The target is a DUF4250 domain-containing protein from Gammaproteobacteria, or possibly one domain of it: MLSKNNIDTIDINILISVVNMKLRNDYRSLETLCSSFEIDQQCLITRLAKEGYVYDEEHKHFYHPEK

The starting binder is an antibody Fv: VH: QVQLVQSGAEVKKPGASVKVSCKASGYTFTRYRINWVRQATGQGLEWMGWIDPRDGGTGYAQKFQGRVTMTRNTSISTAYMELSSLRSEDTAVYYCARGGPGKLNLALVYWGQGTTVTVSS VL: QSVLTQPPSVSAAPGQKVTISCSGSSSKFEQLAISWYQQLPGTAPKLLIYDDKQRLSGIPDRFSGSKSGTSATLGITGLQTGDEADYYCGTLYYNGRPSWVFGGGTKLTVL

Co-folded model of the target and the binder:
Amino acid sequence: MLSKNNIDTIDINILISVVNMKLRNDYRSLETLCSSFEIDQQCLITRLAKEGYVYDEEHKHFYHPEK
Amino acid sequence: QVQLVQSGAEVKKPGASVKVSCKASGYTFTRYRINWVRQATGQGLEWMGWIDPRDGGTGYAQKFQGRVTMTRNTSISTAYMELSSLRSEDTAVYYCARGGPGKLNLALVYWGQGTTVTVSS
Amino acid sequence: QSVLTQPPSVSAAPGQKVTISCSGSSSKFEQLAISWYQQLPGTAPKLLIYDDKQRLSGIPDRFSGSKSGTSATLGITGLQTGDEADYYCGTLYYNGRPSWVFGGGTKLTVL
């Protein structure tokens, strides 16, 4: 249920799970995922970074260094 | 306590290369990227790139693409930044820096003491 | 076209208050998380404020941060001669790849 209208309000565990699943299965880049859902990349990165998640460009996923 | 300790000052001629080291302690080295930031005399801070010690992956600022190489040796918890084809404009203090845990990953929390590199003929 | 713009200098007398601004040229500025750094002469930068307004543990509460619209502000009250330093704002910026961006710095003189 990822959309531009809920990026700031969706539960963080759901957001990280959905974004990582779509990067793994459906999209080859964060850029294409974000453009497809009309999501601002900076907003998504900042939202996830506030929860401790870091984007791994090589492996195309978000991860948490302390988990 | 997290600590980043850098190698000593370097004097180089134009066209040479320099390799600065940054030895980390007080945390699990592979969990955090190491950023490199430089500052020319009387100038601002300029981000150069990062290395992920986990897999050696890097991201370089466009300005330095092709001239900078960042590496690490995980067995001694040390990151390296090598800058080639040096010019006088590369005279600067070079810092390594690390983000913090949680929300602190939105800031560079820990800084090395800096390494002065002077490029002159 | 800096992502973050700061005035080159500010000054105020001991005991007074000063503010240092950091503004963005992009409509995306509101989405940035701004951090503030103090750099005393001859030393590495030191983090003061992260995520716009959160003080790092150990930083006196006379240092404060705020952000509104396209501008962020570092406030320093009860100025001391030891506050004389360069101050930088910074952010984790994503334009295709994550990178760090800093403002040009503001020299604070305590007169």

The site spans helical target residues such as Gln42, Ile45 and Lys50, strand residues Val54, Tyr55 and Tyr63, and loops bearing Asp40, Glu57 and Glu66. All structures and binding effects here are computational estimates that only experiments could confirm. Binder residues are marked heavy or light, and all others belong to the target. Numbering is sequential along each chain.

Problem: The starting design has no reliably modelled pose, so the contacts of heavy Pro101 in CDR-H3 are unknown. Does heavy P101Y render the binder less effective at binding the target?

Solution: No; it is predicted to be about equally effective. The pose stays uncertain with tyrosine, and the start remains the running best.

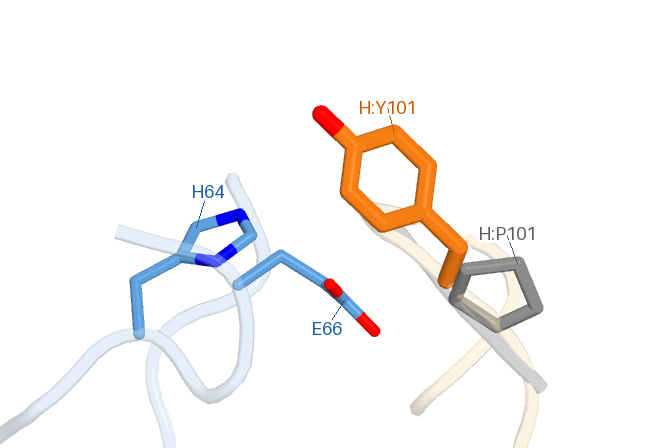
Heavy P101Y with target His64 and Glu66; in close-ups the old side chain is gray, the new one orange and target residues blue. Throughout, dashed lines are the polar contacts of just the one model drawn; a bond that most other predictions lack is treated as absent in the text.

Problem: Light Tyr94 in CDR-L3 likewise has no assignable contacts. Could you help me understand how light Y94Q affects recognition of the target?

Solution: Predicted recognition suffers. Losing the aromatic ring may remove useful packing surface, but neither pose is dependable enough to show this.

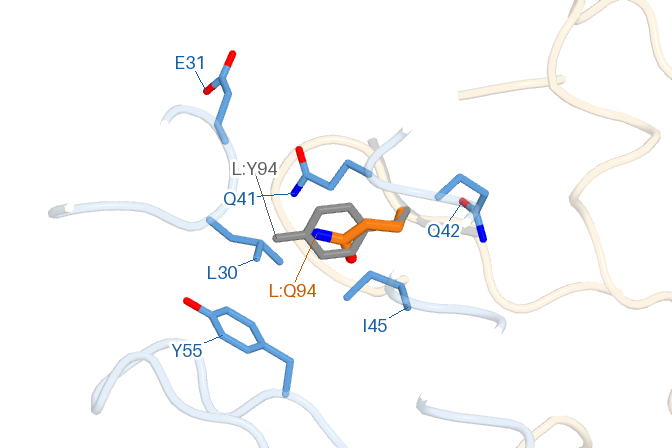
Light Y94Q with target Leu30, Gln41, Ile45 and Tyr55.

Problem: The partners of heavy Asn105 in CDR-H3 are also uncertain. Assuming the heavy N105M variant were built, would it beat the running best at binding?

Solution: Probably not; it is expected to fall short. Methionine is longer and less polar than asparagine, but without a settled pose the cause stays open.

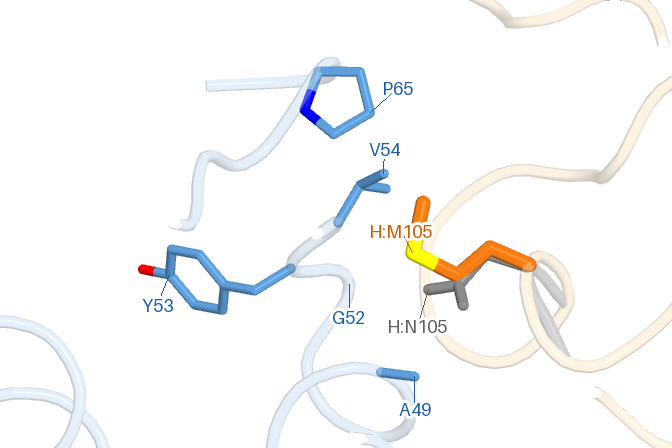
Heavy N105M with target Ala49, Gly52 and Tyr53.

Problem: Light Gln31 in CDR-L1 cannot be placed reliably against the target. Is light Q31F positive, negative or null for affinity?

Solution: Positive, most likely, with a large predicted gain. The complex now has a credible pose, in which light Phe31 rests against Asp40, Gln42 and Cys43 while its backbone hydrogen-bonds to Thr46. A broad, rigid ring plausibly anchors this patch better than a flexible amide. This variant becomes the running best.

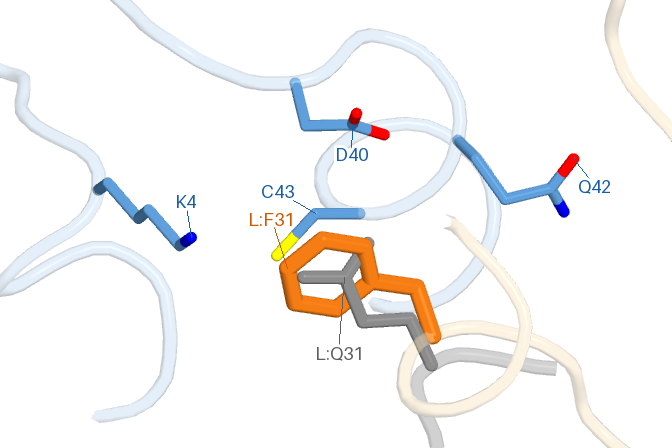
Light Q31F with target Asp40, Gln42 and Cys43.

Problem: Heavy Arg54 in CDR-H2 forms a salt bridge with Asp56. Does the heavy R54T variant retain less affinity than the running best?

Solution: Yes, it is predicted to retain less. Threonine finds no lasting contact, and heavy Asp52 now lies close to Asp56. The mutation seems to trade an attraction for repulsion between two acids.

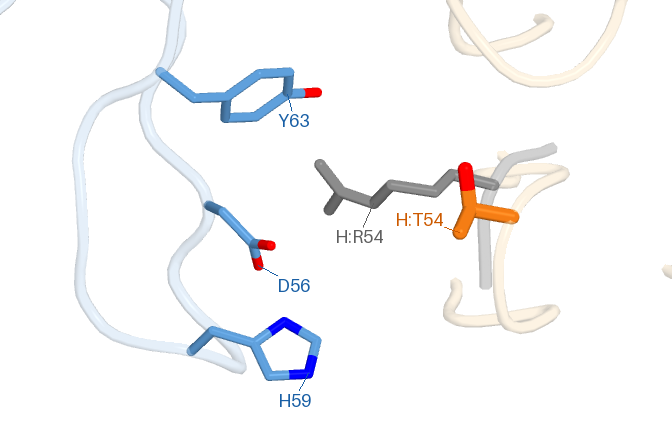
Heavy R54T with target Asp56, His59 and Tyr63.

Problem: Heavy Arg31 in CDR-H1 leans on Pro65. Does heavy R31H raise, lower or preserve binding?

Solution: It lowers predicted binding. Histidine touches Pro65 and Glu66, and heavy Lys103 gains a backbone-to-backbone hydrogen bond with Lys50. However, heavy Tyr32 loses its packing against Pro65, as does heavy Asn105 against Ala49. Those losses, or the reduced positive charge near Glu66, may outweigh the gains.

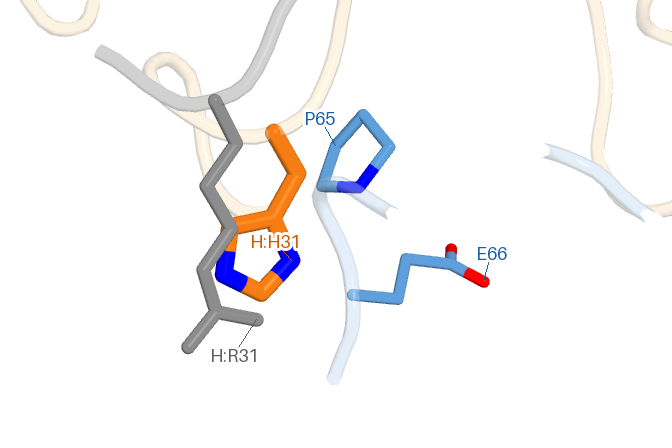
Heavy R31H with target Pro65 and Glu66.

Problem: Light Phe31 covers Asp40, Gln42 and Cys43, with a backbone hydrogen bond to Thr46. Does light F31L make the binder less effective?

Solution: Yes, it is computed to be less effective. Leucine keeps the backbone bond and meets Asp40 and Cys43, but misses Gln42. Being hydrophobic is apparently insufficient without the ring's reach and flat face.

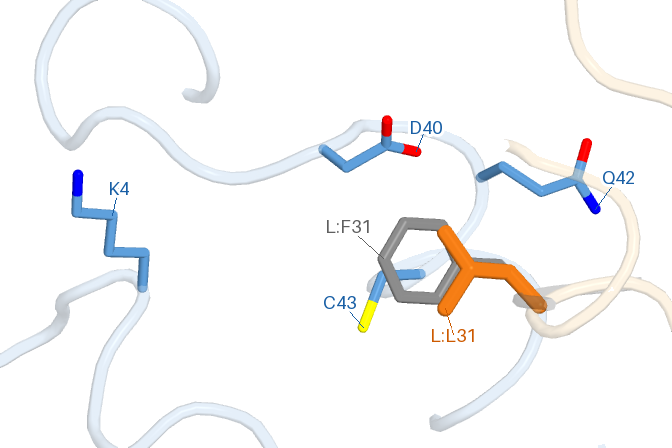
Light F31L with target Asp40, Gln42 and Cys43.

Problem: Heavy Gly102 in CDR-H3 just grazes Ala49 and Gly52. What does heavy G102L do to recognition of the target?

Solution: Modelled recognition suffers. Leucine only brushes Ala49, Lys50, Glu51, Gly52 and His64, although heavy Arg54 gains a hydrogen bond to Tyr63. These contacts do not explain the decline; the loop may need glycine's small size or backbone freedom.

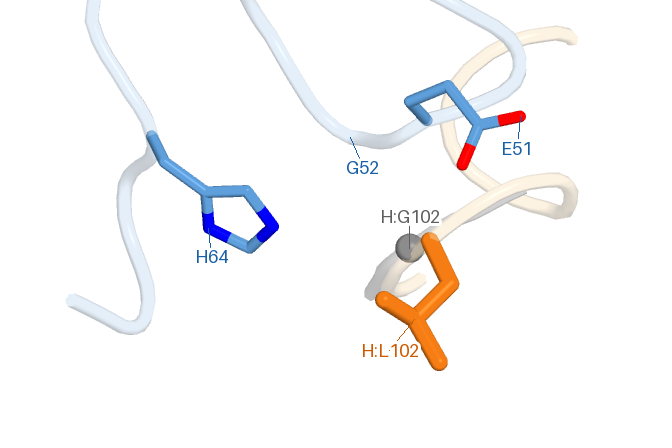
Heavy G102L with target Glu51, Gly52 and His64.

Problem: Heavy Asp52 in CDR-H2 hydrogen-bonds to Tyr63. If the heavy D52Y variant were built, would it outdo the running best?

Solution: Probably not; they are predicted to be even. The new ring lies against Tyr63, so packing may roughly compensate for the lost hydrogen bond. The aspartate stays.

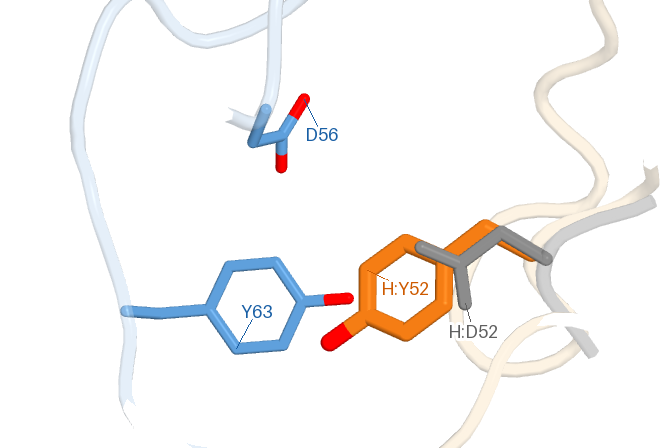
Heavy D52Y with target Asp56 and Tyr63.

Problem: With light Phe31 in place, heavy Pro101 makes glancing contact with Glu66. In this setting, does heavy P101Y rate as positive, negative or null for affinity?

Solution: Null, going by the prediction. Tyrosine makes fuller contact with Glu66, but covering a flexible, charged side chain may be worth little. The mutation is not carried forward.

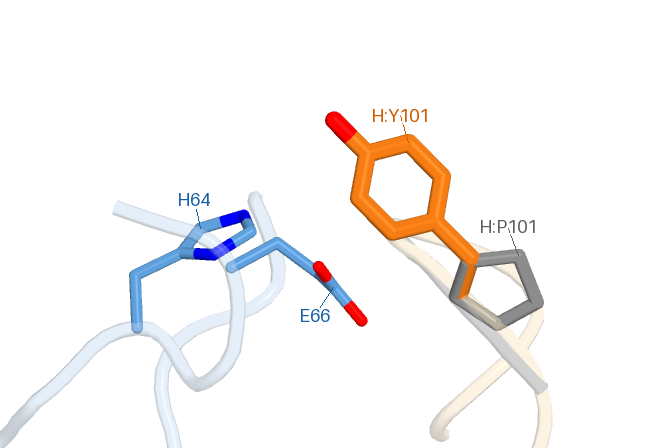
Heavy P101Y with target His64 and Glu66.

Problem: Light Pro98 in CDR-L3 sits against Glu57. Does the light P98Y variant retain less affinity than the running best?

Solution: No, it is predicted to hold more. Light Tyr98 contacts Ile45, Val54, Tyr55 and Glu57, hydrogen-bonds to the backbone of Tyr55, and bonds to Glu57 through its own backbone. Light Tyr94 also gains packing against Tyr55 and Glu57. The benefit could come from adding the ring or from removing proline, which restricts the loop and lacks a backbone NH. This variant becomes the running best.

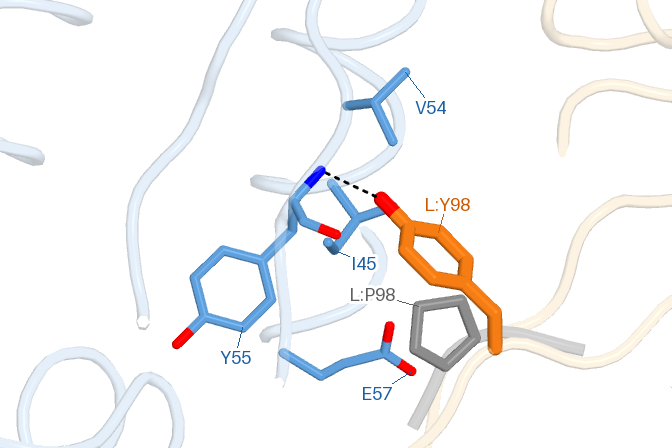
Light P98Y with target Ile45, Val54, Tyr55 and Glu57.

Problem: Light Phe31 still lies across Asp40, Gln42 and Cys43 and bonds to Thr46. Does light F31R raise, lower or preserve binding?

Solution: It lowers predicted binding sharply. Arginine keeps the backbone bond to Thr46 but packs only against Cys43, forming no salt bridge with Asp40. As with leucine, lost coverage is the likely cost, and here more is lost.

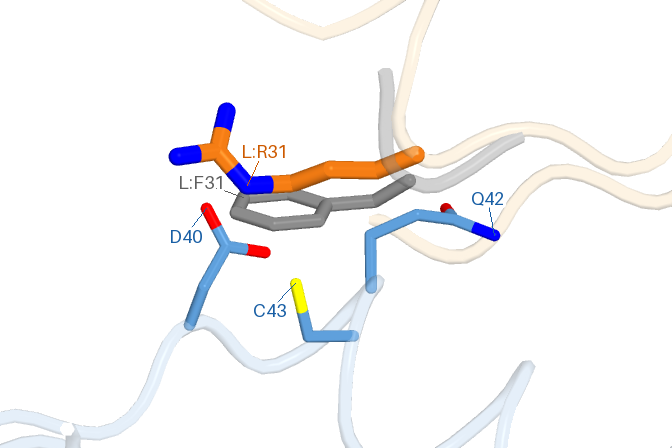
Light F31R with target Asp40, Gln42 and Cys43.

Problem: Light Arg97 in CDR-L3 scarcely reaches Glu57. Does light R97K render the binder less effective?

Solution: No; it is expected to be about as effective. Lysine keeps the positive charge and the same faint contact, suggesting that this position does little to distinguish the two. The arginine stays.

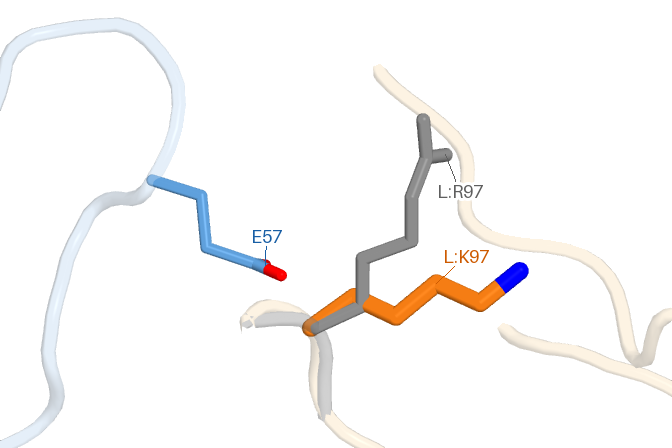
Light R97K with target Glu57.

Problem: Heavy Lys103 in CDR-H3 lightly touches Ala49 and Lys50. Could you explain how heavy K103R affects recognition?

Solution: Predicted recognition improves. Heavy Arg103 settles against Lys50 and hydrogen-bonds to its backbone. Since the charge is unchanged, the gain probably reflects arginine's longer reach and flat guanidinium group, which offers several hydrogen-bond donors. This variant becomes the running best.

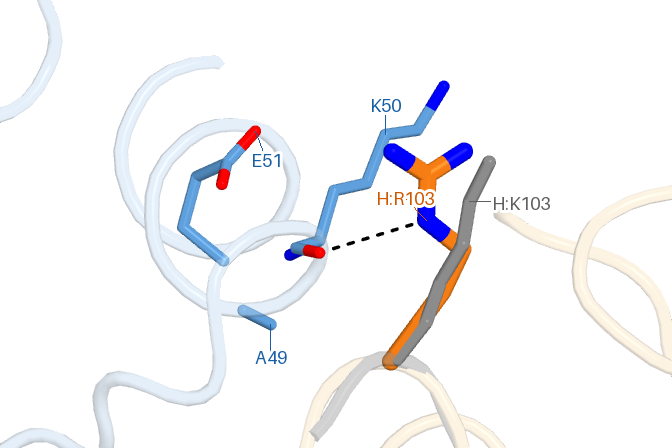
Heavy K103R with target Ala49, Lys50 and Glu51.

Problem: Light Tyr98 now packs against Ile45, Val54 and Tyr55, keeping its hydrogen bonds to Tyr55 and Glu57. Assuming light Y98P were built, would it beat the running best?

Solution: Probably not; it is predicted to fall short. Proline loses both bonds and merely grazes Glu57. Heavy Arg103 loses its bond to Lys50, and light Asp51 its packing there. Heavy Asn105 shifts from Ala49 to Gly52 and Tyr53, and heavy Asp52 bonds to Tyr63, apparently without making up the difference. Proline's backbone seems a poor fit here.

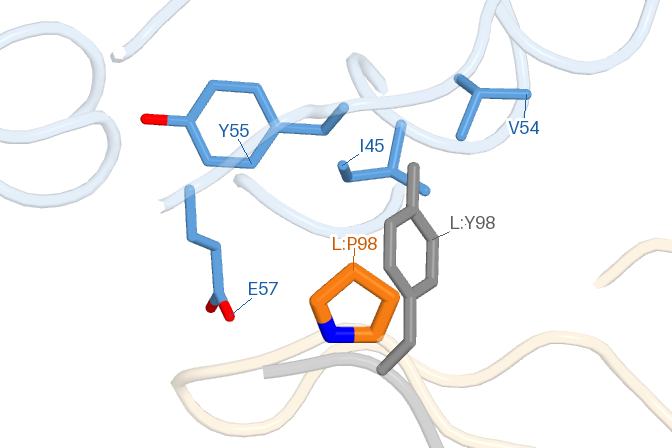
Light Y98P with target Ile45, Val54, Tyr55 and Glu57.

Problem: Light Tyr94 nestles among Leu30, Gln41, Ile45, Tyr55 and Glu57, with a backbone hydrogen bond to Gln42. Is light Y94N positive, negative or null for affinity?

Solution: Negative, according to the prediction. Asparagine keeps Gln41, Ile45 and the backbone bond, and adds a hydrogen bond to Gln41, but no longer reaches Leu30, Tyr55 or Glu57. Contacts elsewhere shift as they do with light Y98P. Since glutamine also falls short here, the position probably needs the ring's broad surface.

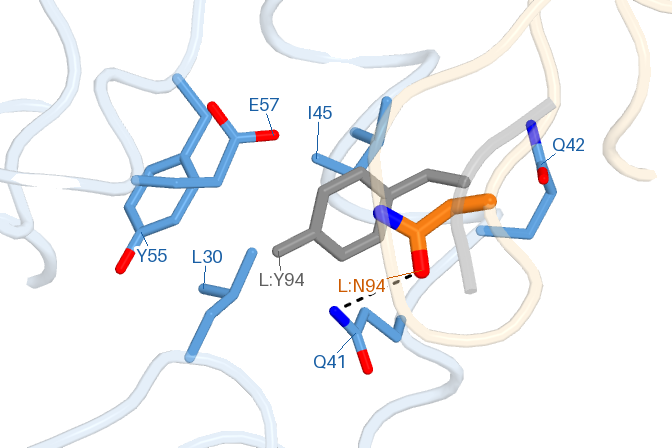
Light Y94N with target Leu30, Gln41, Ile45, Tyr55 and Glu57.

Problem: Light Tyr98 meets Ile45, Val54 and Tyr55 through its side chain and Glu57 through its backbone. Does the light Y98A variant retain less affinity than the running best?

Solution: No, its computed affinity is about the same. Alanine gives up the ring's contacts but keeps the backbone bond to Glu57. Light Arg97 now packs against Glu57, heavy Asp52 bonds to Tyr63, and heavy Asn105 trades packing at Ala49 for a bond to the Tyr53 backbone. These shifts may compensate, but the result suggests that tyrosine's advantage over proline lies mainly in the backbone. The tyrosine is kept.

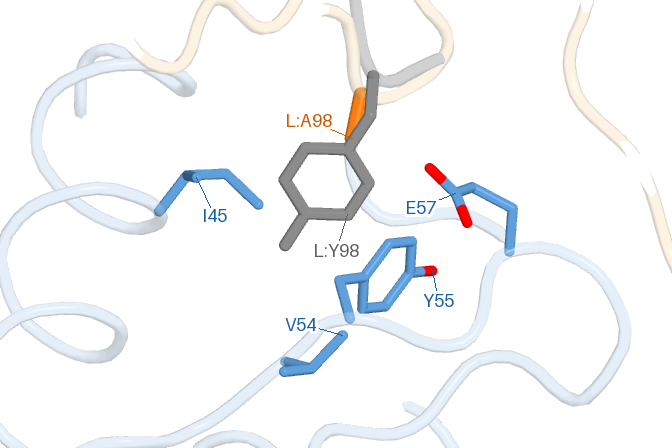
Light Y98A with target Ile45, Val54, Tyr55 and Glu57.

Problem: Heavy Gly57 in CDR-H2 has no consistent contact with the target. Does heavy G57K raise, lower or preserve binding?

Solution: It preserves predicted binding. Lysine only skims Glu58, and opposite charges that meet so loosely probably contribute little. The glycine stays.

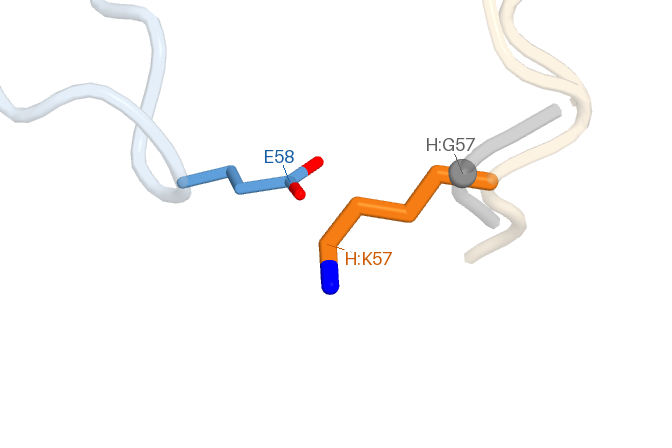
Heavy G57K with target Glu58.

The overall best design carries light Q31F/P98Y and heavy K103R. It has a confidently modelled interface and is predicted to bind far better than the start.

Its sequence is: VH: QVQLVQSGAEVKKPGASVKVSCKASGYTFTRYRINWVRQATGQGLEWMGWIDPRDGGTGYAQKFQGRVTMTRNTSISTAYMELSSLRSEDTAVYYCARGGPGRLNLALVYWGQGTTVTVSS VL: QSVLTQPPSVSAAPGQKVTISCSGSSSKFEFLAISWYQQLPGTAPKLLIYDDKQRLSGIPDRFSGSKSGTSATLGITGLQTGDEADYYCGTLYYNGRYSWVFGGGTKLTVL

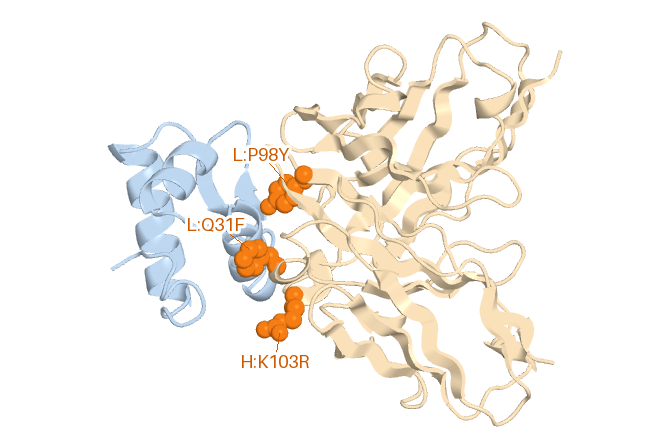
The whole final complex, with the target pale blue, the binder pale orange and side chains that differ from the start as orange spheres.

What, then, does this target want from a binder? The predictions favor aromatic rings at two positions: light Phe31 across Asp40, Gln42 and Cys43, and light Tyr94 among Leu30, Ile45 and Tyr55. At light position 98 they favor a backbone able to hydrogen-bond to Glu57, which tyrosine and alanine both supply.

On the heavy chain, they favor arginine at position 103, reaching the backbone of Lys50, and arginines near the target's acidic residues. In the final model, heavy Arg31 pairs with Glu66 and the untested heavy Arg33 with Glu57. Heavy Arg54 also appears worth keeping, although its salt bridge to Asp56 is seen only in an earlier model.

The predictions disfavor glutamine, leucine and arginine at light 31, amide side chains at light 94, proline at light 98, leucine in place of heavy Gly102, and methionine in place of heavy Asn105. Tyrosine at heavy 52 or 101 and lysine at heavy 57 make new contacts without improving expected binding.